Side-chain changes in a minibinder against phosphoserine phosphatase 1

The target is phosphoserine phosphatase 1: MITRIAIVRHGTTSWNKAGRLQGHSDIPLDEEGILQAQKLGLRLSGEHWDLLYSSHLLRARQTAAIIGQELGIHEVMEDNRLGEAGGGLIEGTTEEERVHKWGDNWKHLDLGMETNNDVVTRGMAFIEDLVAAHNGKHILLVSHGSFIKQMLAQLLPEMPPASAMKNTSITRLQFTDNSWYCELFNCINHLE

The starting binder is: GPGGVFTPRQREKLRRYFLIAHRSNNLEFLRELLAYNGMEPDPDFIQAFADISSDPSLSEAEREERLLALFDVKLDEHDRRAAANQ

Here is the predicted structure of the unmutated complex.
Amino acid sequence: MITRIAIVRHGTTSWNKAGRLQGHSDIPLDEEGILQAQKLGLRLSGEHWDLLYSSHLLRARQTAAIIGQELGIHEVMEDNRLGEAGGGLIEGTTEEERVHKWGDNWKHLDLGMETNNDVVTRGMAFIEDLVAAHNGKHILLVSHGSFIKQMLAQLLPEMPPASAMKNTSITRLQFTDNSWYCELFNCINHLE
Amino acid sequence: GPGGVFTPRQREKLRRYFLIAHRSNNLEFLRELLAYNGMEPDPDFIQAFADISSDPSLSEAEREERLLALFDVKLDEHDRRAAANQ
Repeated sequence: MITRIAIVRHGTTSWNKAGRLQGHSDIPLDEEGILQAQKLGLRLSGEHWDLLYSSHLLRARQTAAIIGQELGIHEVMEDNRLGEAGGGLIEGTTEEERVHKWGDNWKHLDLGMETNNDVVTRGMAFIEDLVAAHNGKHILLVSHGSFIKQMLAQLLPEMPPASAMKNTSITRLQFTDNSWYCELFNCINHLE
Repeated sequence: GPGGVFTPRQREKLRRYFLIAHRSNNLEFLRELLAYNGMEPDPDFIQAFADISSDPSLSEAEREERLLALFDVKLDEHDRRAAANQ
């Protein structure tokens, strides 16, 4: 029995374009982000999908709703464990603003940012529940850049470190025999 | 890794990720894979990759077979260089 999971990063927002860290801030998709999600939905519409999950954040929910419309899946199952890494005090800031405000070494300060360990802990709890409940299903997840990078590092430790996850990129994984396998990584073919 | 000759297990994993770069149409990941493993992403290799990946006259099985043959040359070149430096 093979469980198939595709993980999608939400479409672009105005804060993506401005280089502003979003974290838990609830910024909606911009017009480009909506088009990106529509293109991905069309790409996936010829495939079999059983379940569609999204983080609770608006940009992910919007992306999932647009894709779901193309797939004929109208129930988007929200789970807040799919949420972006919390940014604490750096939410809404650019790198330039962070350096100005806290200095070049701001990353070493405790600014309320969610730790990698906390992100992985909640993400693994979600993934374990998902595969236990839905053996053999085809599952589509919509989530966020930092979350996806950290989860891929956990699930596929032998893969080279991921670069930035692209908006509406799709990464496909298989779970079989208690092991994870990658089939597709950070793919944006629907945008070309 | 980059300091030594690749083991057969390492070569198998690298070949899988190389094909994932092709299937994902992801030249950035290809360059990252090469650099992380101490292999130079030279322009002729990148061009050969792109040419085989996009060749409409080949079946997908033929593309992947030719891509792996291309990559094996790159892996052998690395192993020769690593052996010479040890």

Every structure and every change in binding described here is a computed prediction, not a measurement.

1. I20->V shortens a side chain on the binder's first helix that rests against the target strand C182, E183 and L184. According to the prediction, this variant binds about as well as the starting design, which is kept. Valine holds the same strand residues and adds target F185, while binder R23 gains a salt bridge to target E183. The smaller branched side chain appears sufficient here.

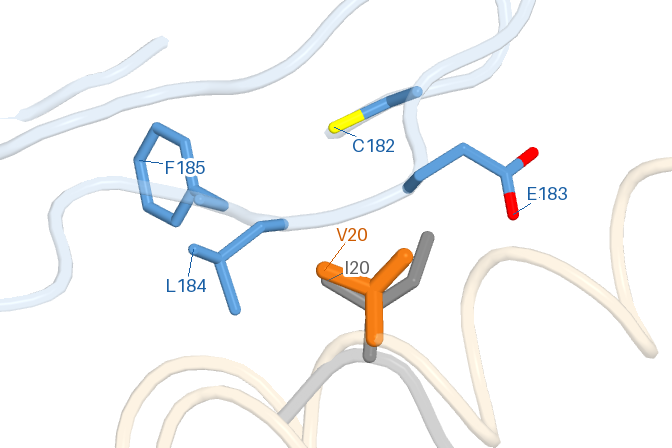
I20->V, with the old side chain in gray, the new one in orange, and target C182, E183, L184 and F185 in blue. Only one of the repeated predictions is pictured each time, with dashes for its possible hydrogen bonds; only those that persist from model to model count as bonds in the text.

2. F29->A + Y36->F alters two aromatics on the second helix: F29 lies against target M159, P160 and F185, and Y36 against target P160 and P161. The pair destabilizes the modelled complex and is dropped. Alanine reaches only F185, and F36 only P160. Lost nonpolar packing is the likely cost, though neither change is tested alone.

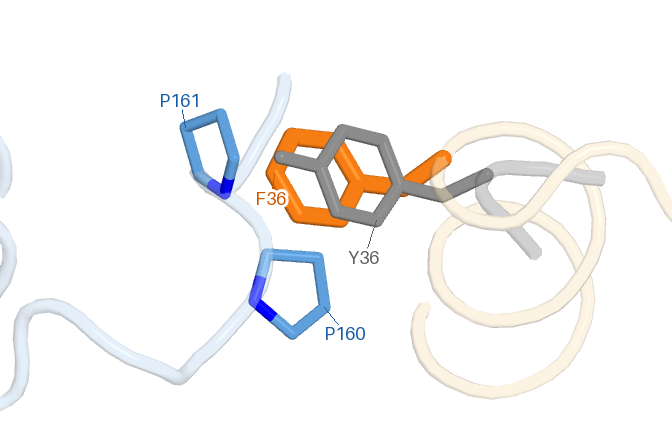
Y36->F beside target P160 and P161.

3. E32->P replaces a second-helix glutamate that only grazes target P161 and S163. Introduced into the starting design, it produces a predicted loss in binding and is set aside. Proline settles against target P160, and binder R23 pairs with target E183. Proline has no backbone amide hydrogen, so damage to the helix probably outweighs these contacts.

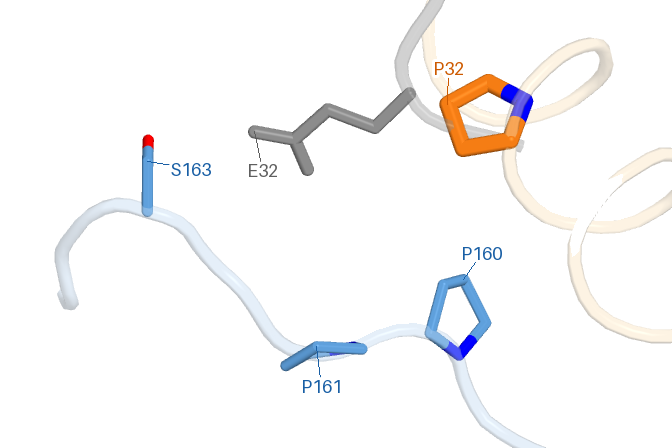
E32->P near target P160, P161 and S163.

4. K13->R + A82->E changes a first-helix lysine that lies against target E158 and forms a salt bridge with it, plus a fourth-helix alanine with no lasting target contact. The swap is expected to leave an about equally good binder and is not kept. Arginine retains the bridge and reaches target Y181, while binder R9 and Q10 hydrogen-bond to target S179 and E158. These added contacts bring no evident benefit.

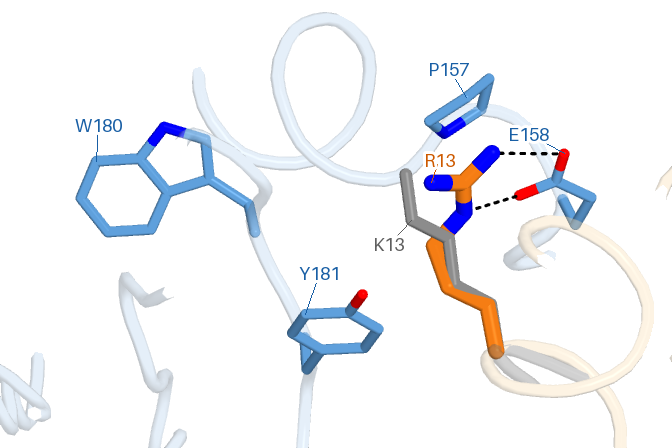
K13->R among target P157, E158, W180 and Y181, with the old binder laid onto the new pose.

5. N26->Q + F29->V changes a loop asparagine that brushes target F185 and N186, and the ring that covers target M159, P160 and F185. The variant is predicted to lower affinity and is dropped. Neither new side chain stays in touch with the target. Valine is probably too short to stand in for the ring, although the loop change may also contribute.

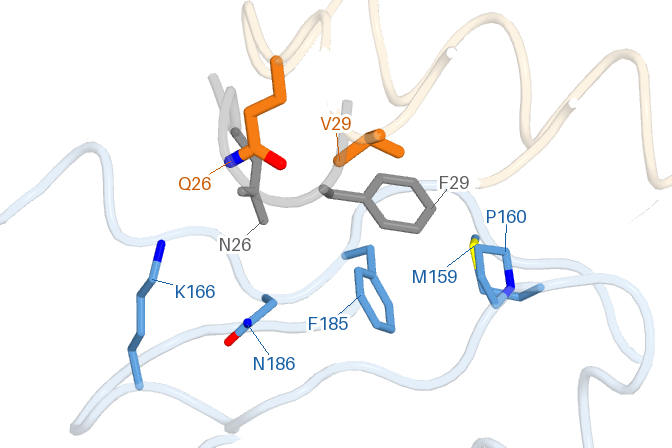
N26->Q + F29->V with target M159, P160, K166, F185 and N186.

6. E32->A trims the second-helix glutamate at the edge of target P161 and S163. Grafting it onto the starting design improves the modelled grip, making this the best design so far. Alanine lightly touches target P160, and binder E28 gains a hydrogen bond to target S163. Unlike proline, alanine favors a helix, so it plausibly removes an unhelpful charge without straining the backbone.

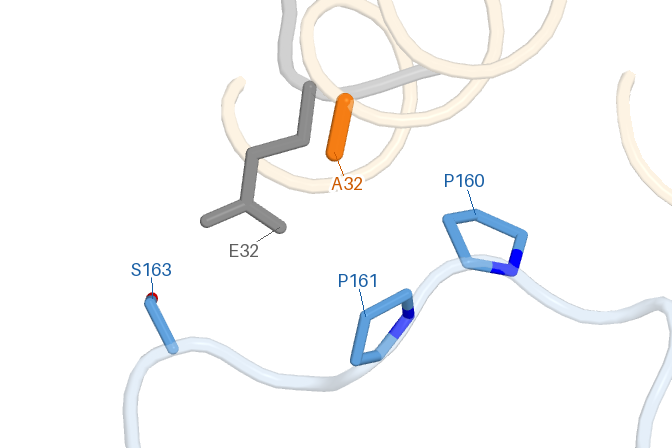
E32->A near target P160, P161 and S163.

7. R16->Y + F29->V, made with A32 in place, changes a first-helix arginine that has no steady target partner and the ring on target M159, P160 and F185. The variant is predicted to bind far worse than the best design so far. Y16 meets target C182 and hydrogen-bonds to its backbone, but V29 holds only F185. Uncovering M159 and P160 may hurt, as may losing the arginine.

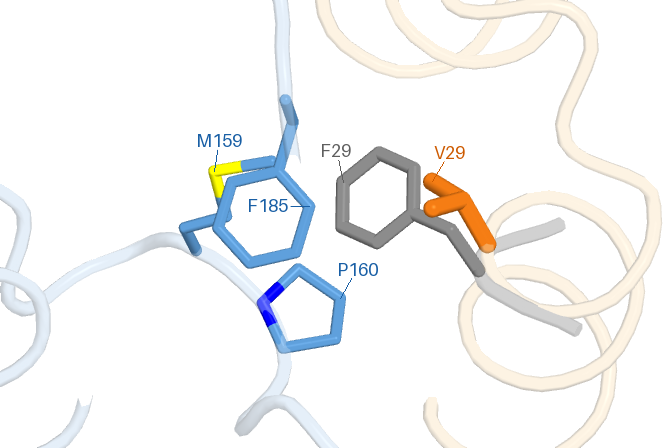
F29->V facing target M159, P160 and F185.

8. N26->V + L33->F replaces the loop residue skirting target F185 and N186 and a second-helix leucine resting on target P160. Together they greatly destabilize the computed complex. F33 still meets P160, but V26 has no lasting contact and the binder shifts, losing the K13 salt bridge to target E158 and the S24 hydrogen bond to the backbone of target F185. Either added bulk or an altered loop could be responsible.

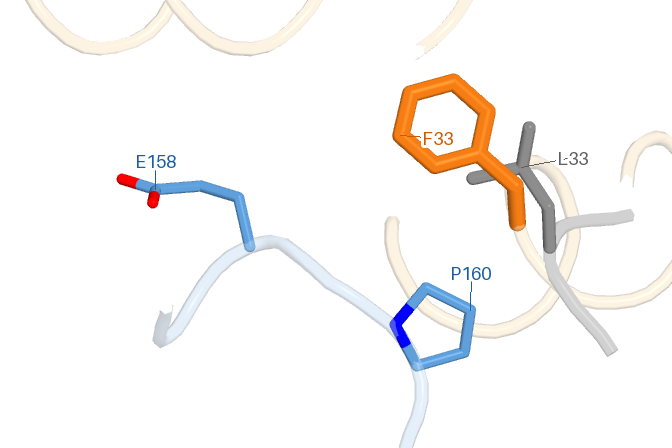
L33->F near target E158 and P160.

9. F29->Y adds a hydroxyl to the ring seated on target M159, P160 and F185. Introduced into the best design so far, it produces a large predicted loss in binding. Tyrosine keeps those neighbors, but the pose moves, and binder S24 and N25 lose their hydrogen bonds to target F185 and E192. This nonpolar patch seems unable to take the polar tip without displacing the binder.

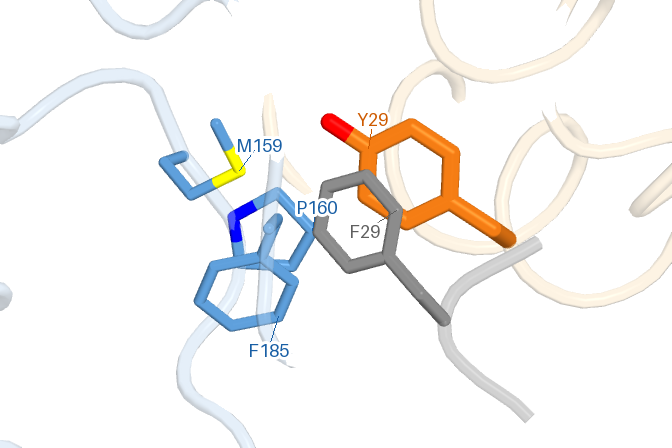
F29->Y against target M159, P160 and F185.

10. R16->V replaces the first-helix arginine, which has no persistent target contact in this design. The swap is expected to leave a much weaker binder. Valine only skims target C182, while binder K13 loses its packing against target E158 and binder N25 its bond to target E192. Direct contacts at position 16 do not explain the loss; arginine may offer helix stability or attraction to nearby acidic target residues.

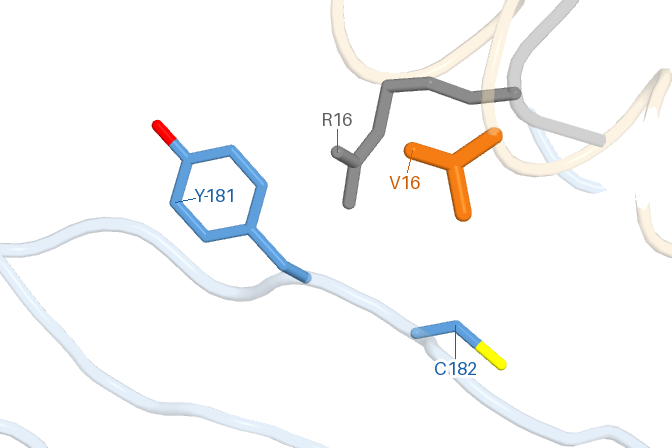
R16->V near target Y181 and C182.

11. R23->M + Y36->L changes a first-helix arginine loosely touching target E183, L184 and N189, and the tyrosine on target P160. The variant is predicted to lower affinity sharply. Methionine just reaches E183, while leucine spreads over target E158, M159 and P160. Removing a positive charge near E183 is a plausible cost, but it cannot be separated from losing the aromatic ring.

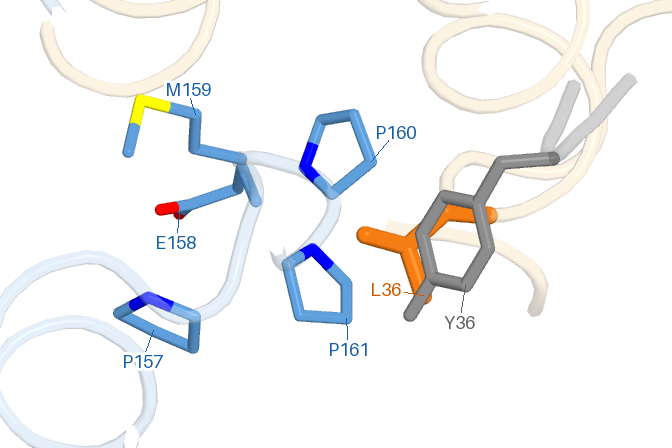
Y36->L along the target loop from P157 to P161.

12. R16->K + N26->S changes the arginine that lacks a steady target partner and the asparagine bordering target F185 and N186. Grafting both onto the best design so far loosens its predicted grip. Neither replacement keeps contact with the target, so the interface offers no clear explanation. Retaining the charge at position 16 is not enough to protect this pair.

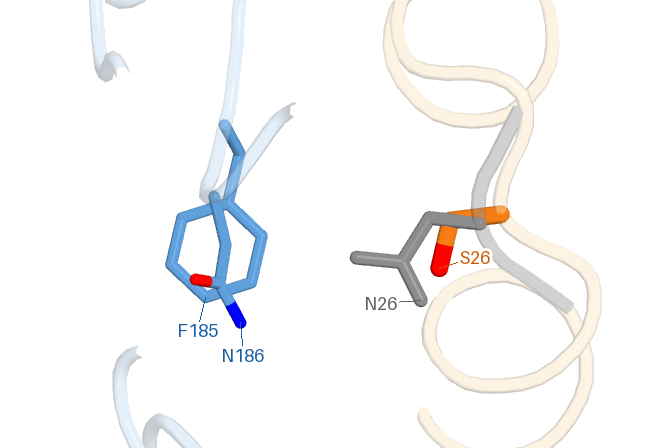
N26->S near target F185 and N186.

13. N25->T replaces the binder loop residue that hydrogen-bonds to target E192. According to the prediction, the variant binds far worse than the best design so far. Threonine finds no stable partner and the binder shifts, taking I20 off target L184 and breaking the bond from S24 to target F185. Asparagine probably helps position this region through its amide, its backbone shape or both.

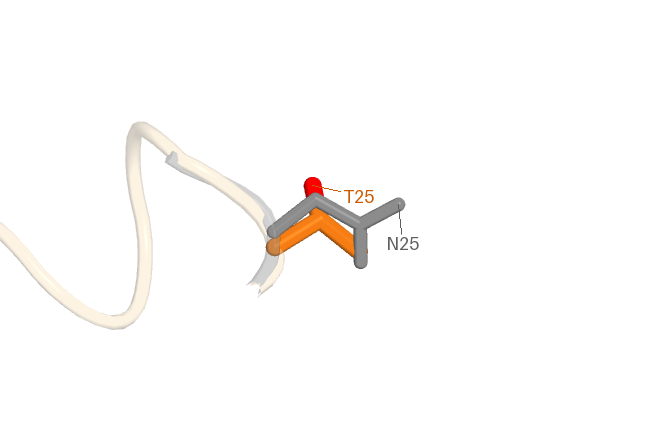
N25->T with the old binder laid onto the new pose and no target residue close enough to draw.

14. K13->Y + S24->L changes the lysine paired with target E158 and the first-helix serine bonded to the backbone of target F185. The combination strongly destabilizes the modelled complex. Y13 lies against target Y181 and L24 against target C187, while binder N25 and E28 lose their bonds to target E192 and S163. The new packing apparently cannot replace the polar contacts given up.

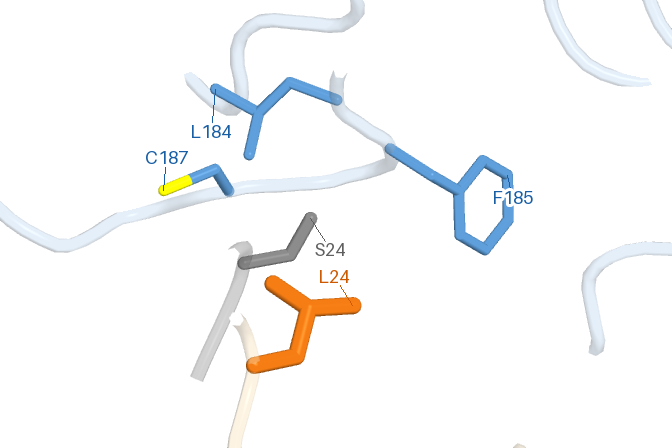
S24->L beside target L184, F185 and C187.

15. R23->Y + L33->M replaces the arginine at the fringe of target E183, L184 and N189, and the leucine on target P160. In the best design so far, the pair produces a large computed loss in binding. Methionine stays on P160, but tyrosine has no steady partner. The pose shifts, parting binder K13 from target E158 and breaking binder S24's bond to target F185. Either change could have unseated the binder.

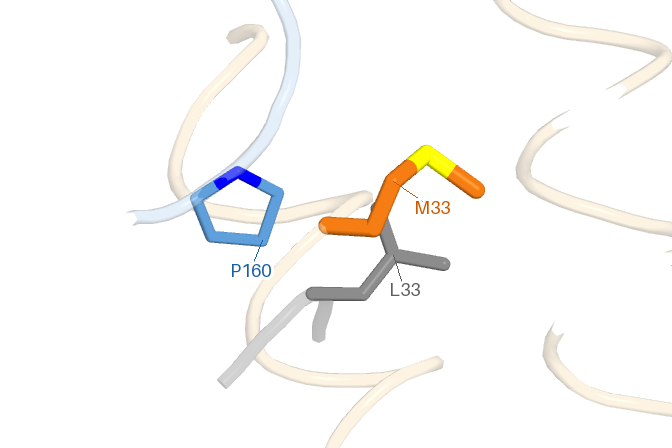
L33->M against target P160.

16. I20->V + A50->V changes the isoleucine on target C182, E183 and L184, and a third-helix alanine with no lasting target contact. The swap is expected to leave a stronger binder, and both changes join A32 in the best design so far. V20 adds target F185, binder R16 reaches target Y181 and binder R23 pairs with E183, though binder E28 releases target S163. Since I20->V alone was neutral in the starting design, the gain may depend on V50 acting within the binder, or on the presence of A32.

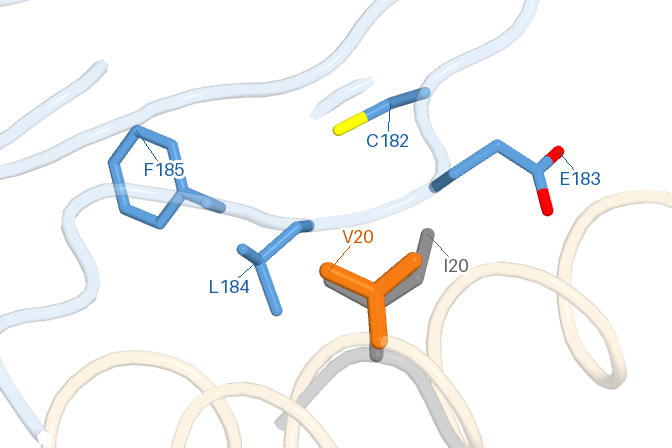
I20->V against target C182, E183, L184 and F185.

17. K13->R + R16->I changes the lysine bridged to target E158 and the arginine that now rests on target Y181 and can pair with target E183. The variant is predicted to lower affinity and is dropped. R13 keeps its bridge and touches target P157, while I16 retains only Y181. Binder R23 and N25 lose their links to target E183 and E192. Weaker charge pairing around E183 is a possible cause, consistent with K13->R being tolerated in variant 4.

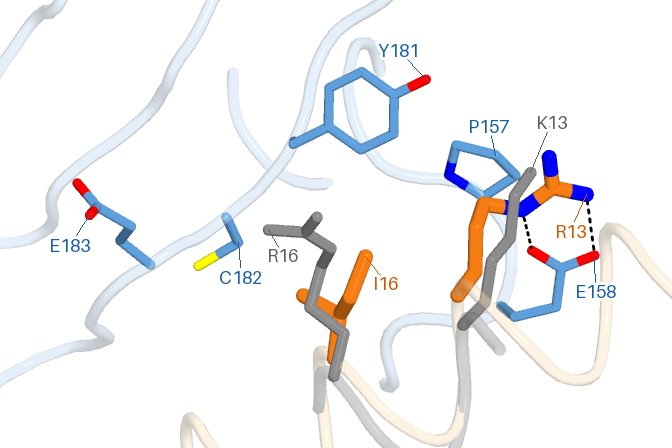
K13->R + R16->I with target P157, E158, Y181, C182 and E183.

18. K13->N + Y36->K replaces the lysine salt-bridged to target E158 and the tyrosine lying on target P160 and P161. Grafting them onto the best design so far improves its predicted grip, and both are kept. N13 hydrogen-bonds to E158, K36 lies along E158 and P160, and binder E28 regains target S163. In effect, the positive charge near E158 moves to the second helix, which may suit this acidic loop, though neither change can be credited alone.

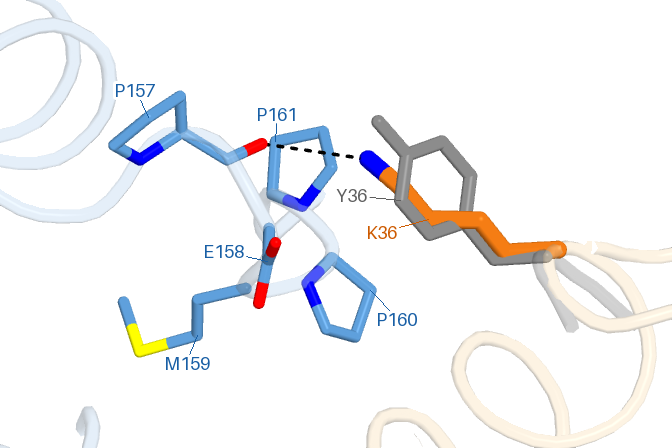
Y36->K along the target loop from P157 to P161.

The best design overall carries K13->N + I20->V + E32->A + Y36->K + A50->V. It is predicted to bind far better than the start, and its interface is modelled with confidence.

Its sequence is: GPGGVFTPRQRENLRRYFLVAHRSNNLEFLRALLAKNGMEPDPDFIQAFVDISSDPSLSEAEREERLLALFDVKLDEHDRRAAANQ

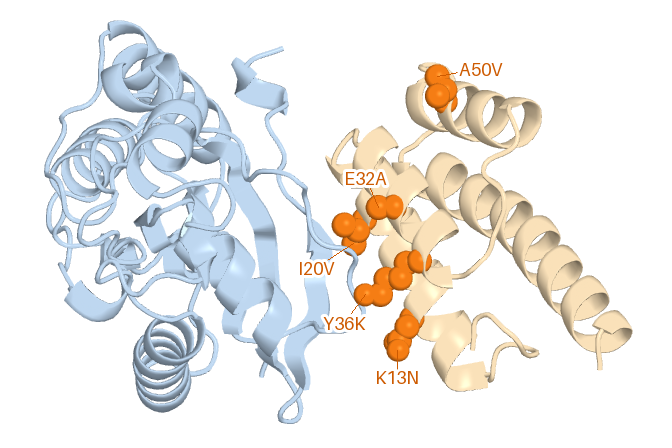
The final complex, with the target in pale blue, the binder in pale orange and the side chains that differ from the start as orange spheres.

The predictions favor a binder that covers the nonpolar patch of target M159, P160 and F185 with phenylalanine at position 29, supported by alanine at 32 and leucine at 33. Tyrosine at 29 and proline at 32 each fare poorly as single changes, as does every pair that shrinks residue 29 or replaces L33. Against the target strand from C182 to L184, binder position 20 suits a branched nonpolar side chain, with valine preferred in the company of A32 and V50.

Around this core, the predictions favor precise polar contacts: binder S24 to the backbone of target F185, and binder N25 to target E192. One or both are missing in most of the large predicted losses. Arginines at binder positions 16 and 23, near target Y181 and E183, and asparagine at 26 also look worth keeping. Every variant replacing one fares worse, even where its contacts seem slight, although only R16 is changed alone. Target E158 does not appear to need a salt bridge from position 13, since asparagine there is favored when paired with lysine at 36.